# Fitting a nanobody to a rhodanese domain

The starting design was a nanobody of 114 residues that lay against a largely helical surface of its target, a rhodanese domain-containing protein from Bacteroidota.

Target sequence: MNHNPSHHSNSPDITAAELHERLKAGEKLSIIDVREPIEFHTHNVGGENIPLGKLTQEPDELPFDEGEEIILICQAGLRSRTAQQILQQNGYTHTRNLKGGLLALRRLGG

Starting nanobody: QVQLVESGGGLVQAGGSLRLSCAASGSISGALAAGWYRQAPGKQRELVAAIYVDGTTSYADSVKGRFTLSRDNAKNTVYLQMNSLKPEDTAVYYCNVYLNGNYWGQGTQVTVSS

Backbone model:
């Protein structure tokens, strides 16, 4: 079986196109969806659902390593930007915000 | 350092209203989050309402439609308007602001009698 190491940008954003391709390829991704539980249960692309209010209070209780690429997702990319700023203050050095949120991803058919 | 001082708590009959205020000793315009948490006896502290730097808000399901969070950055004050109060809203209410970490007020008691 071939072994394709992931190419990770140090960019603070991940585009919907990049995320779509990585999900389609079955890549194991560390995703935090910061929407409220009802939004997550209605539709999601996997990962951990950690609502933004909980994240602000417990930023060091994530099931991810601090240097790991962590993809932050919300509906339009605004709440997840706030989450990104909080995680960066708490030592998570490789966080990437889904640009345009799930709305942008949906436009790609994903 | 920012200090937060709550006011507006007290005893109220079910169905009544209270308005909590949280005055900050310095600017909160740069805060990533501002809002209110509450803790009832024997329970864990829970989020009541928060407003984030992007302008979005979160409310606990149990208070949606009854409580309204607002922020006046010119006055460095966060408000919680609590309408249609129920006995289960009885708790100590804490102001919280996230700047370079969490800042908390001393808490104000809200007691709703049936």
């Amino acid at each position: 079986m071939n072994h394709n190491p992931s190419h990770h940008s140090n960019s603070p954003d991940i585009t919907a196109a990049e995320l779509h391709e990585r999900l389609k390829a079955g890549e194991k991704l560390s995703i935090i969806d910061v929407r409220e539980p009802i939004e997550f249960h209605t539709h999601n692309v996997g990962g951990e659902n950690i609502p933004l209010g909980k994240l602000t209070q417990e930023p060091d209780e994530l099931p991810f390593d601090e240097g790991e690429e962590i993809i932050l997702i919300c509906q339009a990319g605004l709440r997840s930007r706030t989450a990104q700023q909080i995680l960066q203050q708490n030592g998570y050095t490789h966080t990437r915000n889904l640009k345009g949120g799930l709305l942008a991803l949906r436009r790609l058919g994903g | 350092q920012v200090q937060l001082v709550e006011s507006g708590g007290g005893l109220v009959q079910a169905g009544g209203s209270l308005r909590l205020s949280c005055a900050a000793s310095g600017s909160i315009s740069g805060a990533l989050a501002a809002g209110w948490y509450r803790q009832a006896p024997g329970k864990q502290r829970e989020l009541v309402a928060a407003i984030y730097v992007d302008g979005t808000t979160s409310y606990a399901d149990s208070v949606k439609g009854r409580f309204t969070l607002s922020r006046d950055n010119a006055k460095n004050t966060v408000y919680l308007q609590m309408n249609s109060l129920k006995p289960e809203d009885t708790a100590v209410y804490y102001c919280n602001v996230y700047l370079n970490g969490n800042y908390w007020g001393q808490g104000t008691q809200v007691t709703v009698s049936s």

Every structure and binding effect here was predicted by computer, and none was measured. Residues are numbered sequentially along each chain, not by an antibody scheme.

All three of the nanobody's binding loops, or CDRs, met the target. In CDR1, Leu32 rested on target Gln85 and Ile86. In CDR2, Tyr52, Val53 and Asp54 lay against target Leu52, Thr82 and Leu78 respectively, while Ser58 hydrogen-bonded to target Glu36. In CDR3, Tyr98 reached target Ile86 and Asn90, and Asn96 and Asn102 hydrogen-bonded to target Gln57. The framework residues Tyr37 and Trp104 gathered around that same glutamine.

At each step, a script made a swap in the best design so far, called the parent.

## CDR3 against target Ile86 and Asn90

The first swap was Y98L, and the predicted outcome for binding was a steep decline. Tyr98 had laid its ring on target Ile86 and hydrogen-bonded to Asn90, whereas the variant could not be placed reliably on the target. Leucine is hydrophobic but shorter and has no hydroxyl, so it probably could not do both jobs.

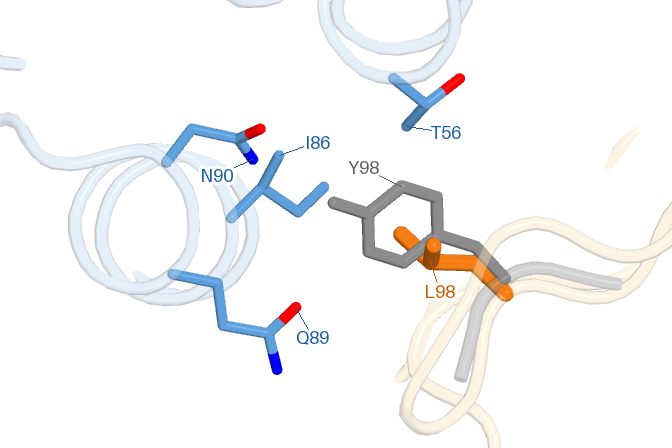
Y98L is overlaid on the parent's pose, with the old side chain in gray, the new one in orange, and target Thr56, Ile86, Gln89 and Asn90 in blue. These views use one predicted model apiece and draw its polar contacts as dashes; the text goes by what most predictions agree on, which may be fewer bonds.

Carrying Y98V, the nanobody was predicted to be a far weaker binder than the parent. Again no trustworthy arrangement emerged. Valine is smaller still, and presumably fell short of the target residues that tyrosine had reached. The starting design remained the parent.

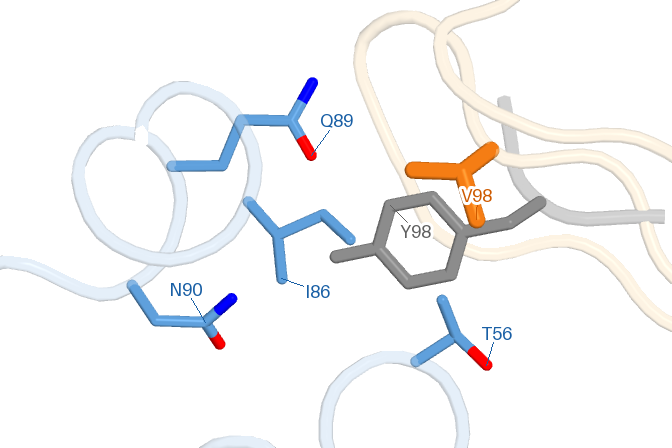
Y98V is shown beside target Thr56, Ile86, Gln89 and Asn90.

## CDR2 along the helix bearing target Leu78

The computation suggested that T56V left affinity for the target higher. The binder's Thr56 had only grazed target Arg79, but valine settled against both Leu78 and Arg79. Trading a hydroxyl for a methyl group keeps the shape while making it more hydrophobic, which plausibly suited a leucine and the carbon stem of an arginine.

The neighbors shifted too. Val53 gained packing against target Arg81 and a hydrogen bond from its own backbone to Thr82. Asp54 gave up target Leu78 and the Arg79 backbone for a salt bridge with Arg81, and Tyr52 lost its hydrogen bond to the backbone of target Gly53. The benefit may have come from this whole rearrangement. T56V was carried forward.

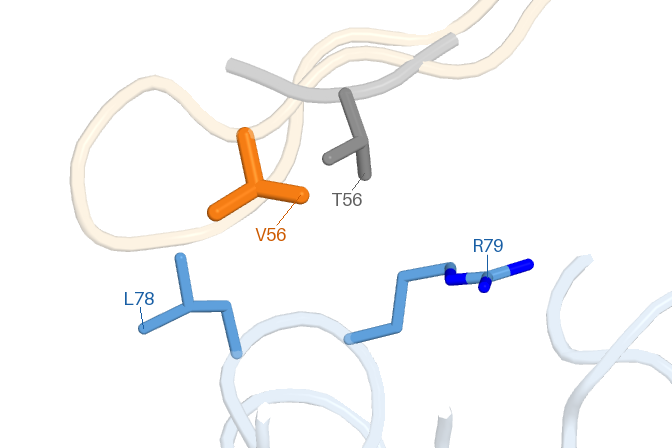
T56V is shown beside target Leu78 and Arg79.

With V53I, the binder was impaired in predicted binding relative to its new parent. Val53 had nestled against target Arg81 and Thr82, whereas isoleucine merely brushed Thr82 and Gln85, without the backbone hydrogen bond. The extra carbon may have eased the loop away from the helix.

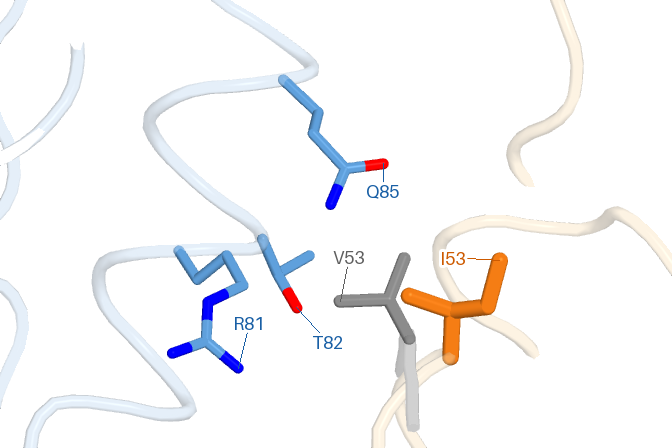
V53I is shown with target Arg81, Thr82 and Gln85.

## CDR3 at the backbone of target Thr56

Next came N102D, and the computed call was much worse. Asn102 had hydrogen-bonded to the backbone of target Thr56, and with aspartate the binder's position became uncertain. The two side chains are nearly the same shape, but asparagine can donate a hydrogen bond and charged aspartate cannot. If the partner was the backbone carbonyl, the swap would have set oxygen against oxygen.

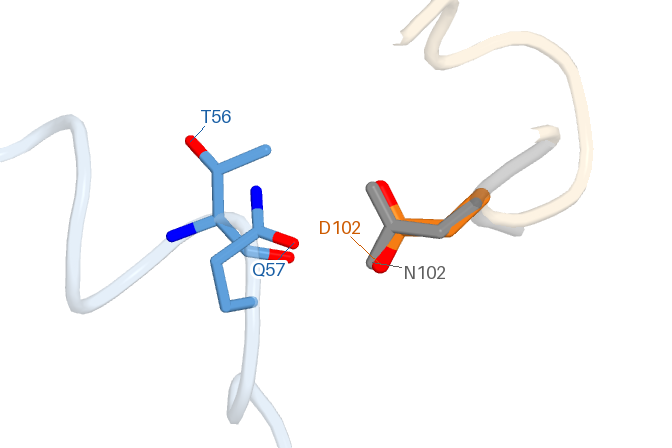
N102D is overlaid on the parent's pose near target Thr56 and Gln57.

## CDR2 around target Leu52 and Thr82

Judged against the parent, Y52L conferred greatly diminished binding in the prediction. The binder's Tyr52 had leaned on target Leu52 and Thr82. The variant sat differently on the target, with its new leucine against Glu39 and Thr42. Those contacts belonged to another binding arrangement, which suggests that the broad aromatic ring had helped hold the original one.

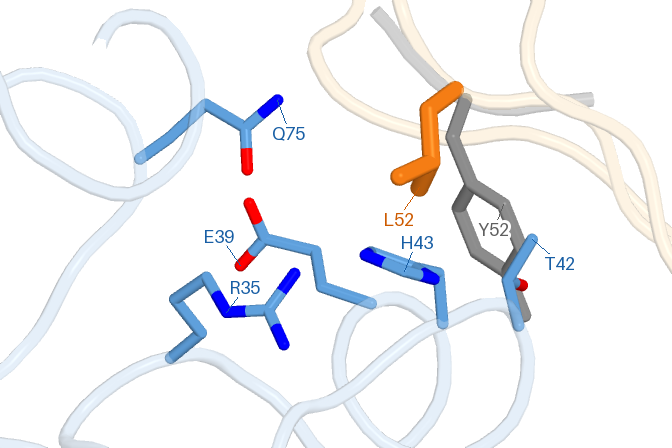
Y52L is shown with the parent overlaid on the variant's pose, near target Arg35, Glu39, Thr42, His43 and Gln75.

The next step introduced V53S, and the modelled result was a large drop in binding. Serine only skimmed target Thr82 and Gln85, where valine had fitted against Arg81 and Thr82. Next door, the binder's Asp54 lost its salt bridge to Arg81. Valine's packing may therefore also have kept its charged neighbor in position.

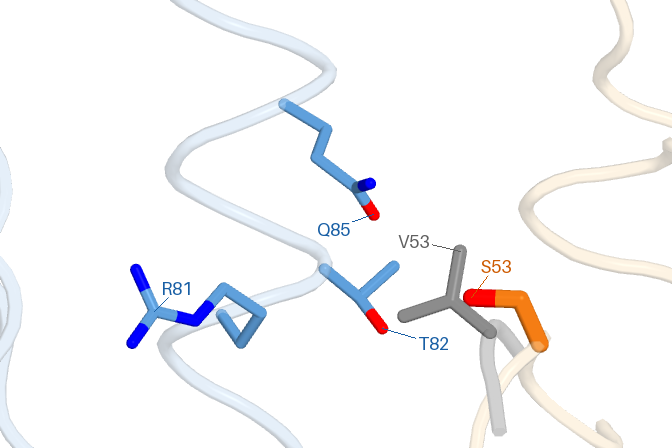
V53S is shown with target Arg81, Thr82 and Gln85.

## CDR1 against target Gln85 and Ile86

Carrying L32I, the nanobody was expected to bind far more weakly than the parent. Isoleucine kept leucine's contacts with target Gln85 and Ile86 and even added Gln89, so the contacts did not explain the loss. Branching closer to the backbone might have strained the loop.

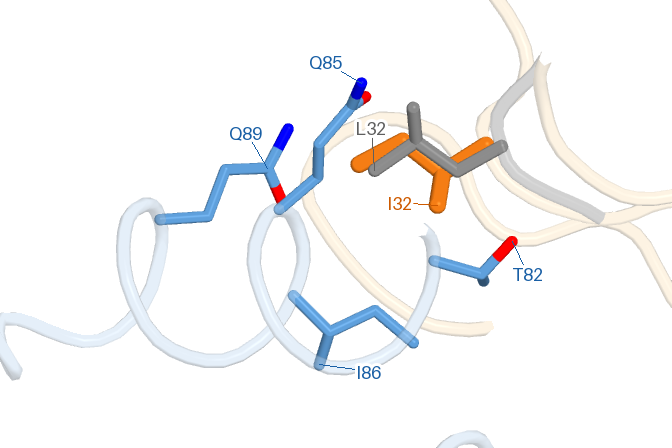
L32I is shown with target Thr82, Gln85, Ile86 and Gln89.

L32F appeared to leave predicted affinity much lower. Where leucine had rested on target Gln85 and Ile86, phenylalanine yielded no dependable placement of the binder. Both are hydrophobic, so the likelier problem was the size and rigidity of the ring.

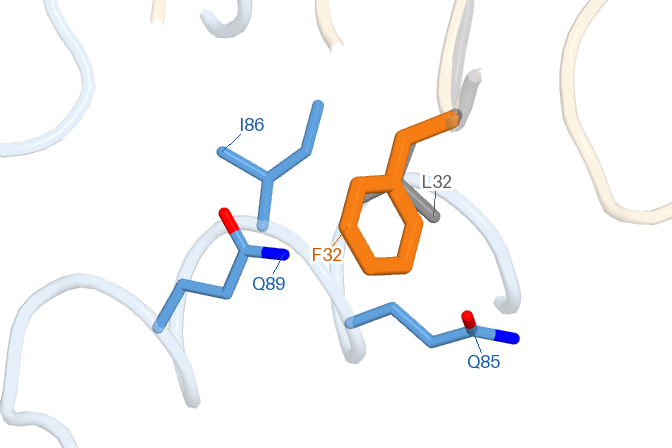
L32F is overlaid on the parent's pose beside target Gln85, Ile86 and Gln89.

## CDR2 positions 52 and 53

With Y52W, the binder was improved in predicted binding relative to the parent. Tryptophan lay against target Leu52 and Thr82 just as tyrosine had, and framework Tyr37 gained packing against target Gly53. The larger flat ring may have covered the same patch more fully, and tyrosine's hydroxyl was apparently dispensable. The parent now carried T56V+Y52W.

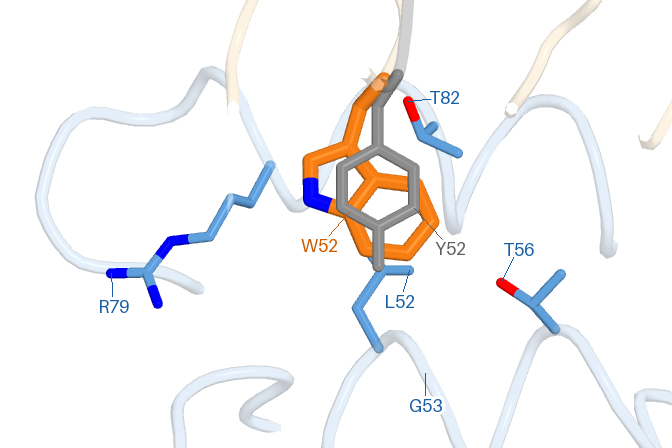
Y52W is shown among target Leu52, Gly53, Thr56, Arg79 and Thr82.

For V53H, the computed verdict was far worse. Valine's close fit against target Arg81 and Thr82 gave way to a complex that could not be modelled with confidence. Histidine is both bulkier and more polar. Taken with isoleucine and serine, it pointed to a site that suited a small hydrophobic side chain and allowed little latitude.

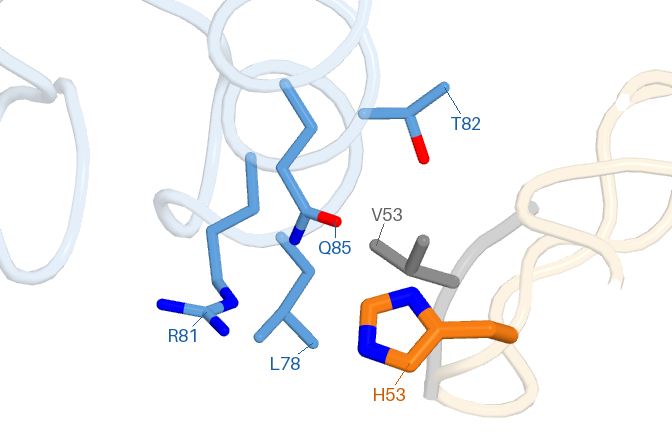
V53H is overlaid on the parent's pose beside target Leu78, Arg81, Thr82 and Gln85.

## CDR3 position 98

Measured against the parent in silico, Y98T brought sharply reduced predicted binding. By now Tyr98 touched target Thr56 as well as Ile86, and still hydrogen-bonded to Asn90. The threonine variant had no convincing position on the target. It offered a hydroxyl, but probably on too short a side chain to reach, and with no ring for packing.

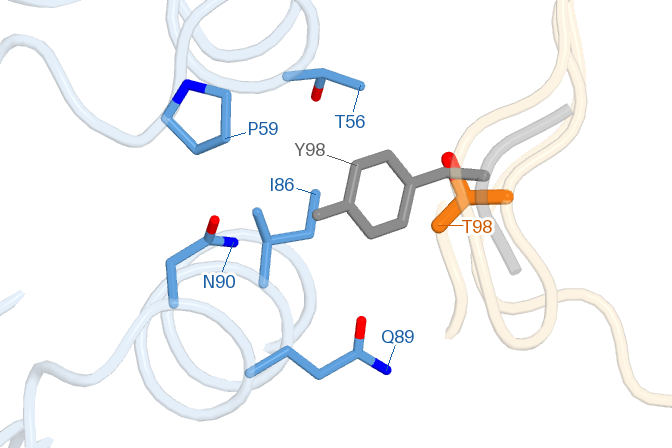
Y98T is overlaid on the parent's pose near target Thr56, Pro59, Ile86, Gln89 and Asn90.

The binder then received Y98F, and predicted binding fell steeply. Phenylalanine kept the ring that had met target Thr56 and Ile86, yet the placement was again unreliable. Because this swap removed only the hydroxyl, it was the clearest sign that the hydrogen bond to target Asn90 mattered. The position seemed to need ring and hydroxyl together.

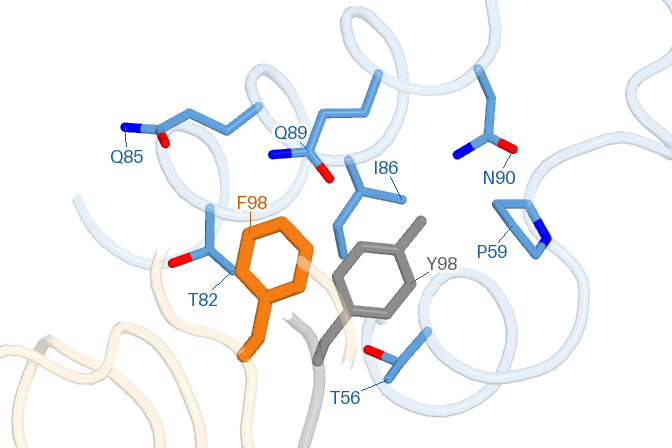
Y98F is shown with target residues including Thr56, Ile86, Gln89 and Asn90.

## CDR2 near target Glu36 and Arg79

Carrying S58E, the nanobody was predicted to be a weaker binder than the parent. In that parent, Ser58 made only glancing contact with target Arg79. Glutamate formed a salt bridge with the arginine, but also brought its negative charge close to target Glu36 and Glu39. Repulsion from those residues likely outweighed the new attraction.

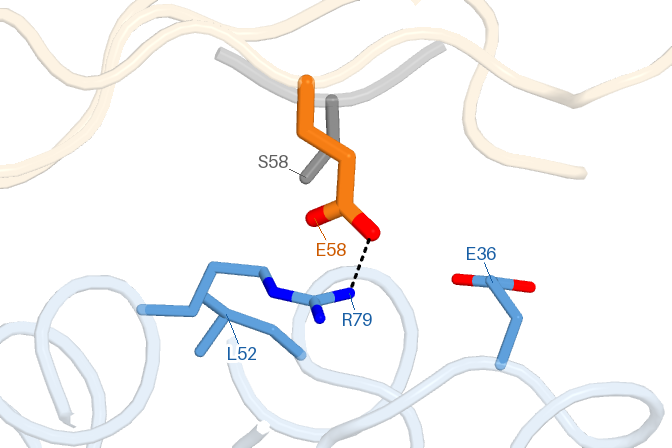
S58E is shown with target Glu36, Leu52 and Arg79.

## CDR1 positions 33 and 32

It seemed that A33E left computed affinity far lower. Ala33 had scarcely reached target Thr56, and with glutamate no clear binding arrangement was found. Light contact need not mean spare room, and a long, charged side chain may have been crowded here or cut off from water.

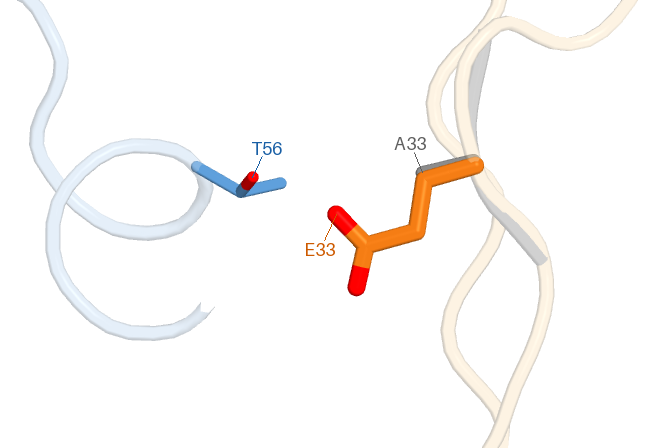
A33E is overlaid on the parent's pose beside target Thr56.

With L32V, the binder was severely impaired in modelled binding compared with the parent. Leu32 by then lay across target Gln85, Ile86 and Gln89, while the valine variant could not be positioned with any certainty. Valine was perhaps too short to span that surface. Since isoleucine and phenylalanine had also lost, leucine's particular shape appeared to count for more than hydrophobicity alone.

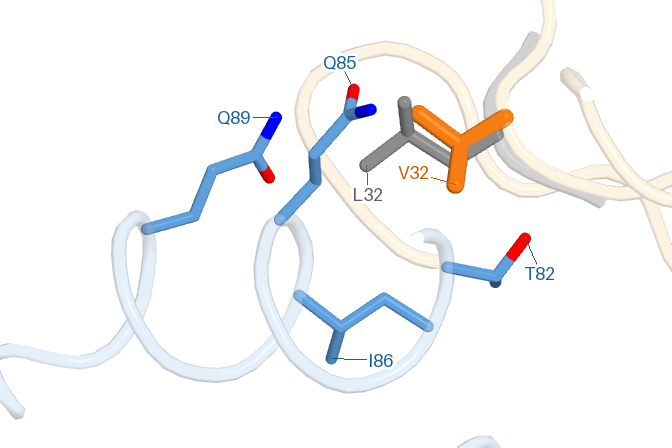
L32V is overlaid on the parent's pose near target Thr82, Gln85, Ile86 and Gln89.

## The interface as a whole

The best design carried T56V+Y52W, both in CDR2. It was predicted to bind far better than the starting nanobody, although confidence in its modelled interface was only moderate.

Final nanobody: QVQLVESGGGLVQAGGSLRLSCAASGSISGALAAGWYRQAPGKQRELVAAIWVDGVTSYADSVKGRFTLSRDNAKNTVYLQMNSLKPEDTAVYYCNVYLNGNYWGQGTQVTVSS

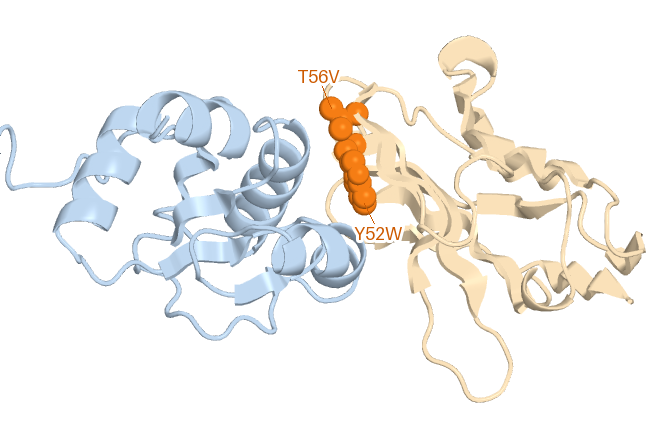
The whole final complex is shown with the target in pale blue, the binder in pale orange, and the side chains changed by T56V+Y52W as orange spheres.

The predictions favored a binder that kept a few closely fitted side chains: leucine at 32 across target Gln85, Ile86 and Gln89, valine at 53 against Arg81 and Thr82, tyrosine at 98 between Thr56, Ile86 and Asn90, and neutral asparagine at 102 beside the Thr56 backbone. Around them, binder Asp54 paired with target Arg81, and framework Tyr37, Arg45, Leu47 and Trp104 covered target Gly53 and Gln57, though none of these was varied.

The predicted gains came from a larger aromatic ring at binder position 52, over target Leu52 and Thr82, and a small hydrophobic side chain at 56, beside Leu78. The predictions argued against reshaping binder positions 32 or 53, giving up the ring at 52, or removing either ring or hydroxyl at 98. They also disfavored new negative charge at 33, 58 or 102, even where it offered a salt bridge.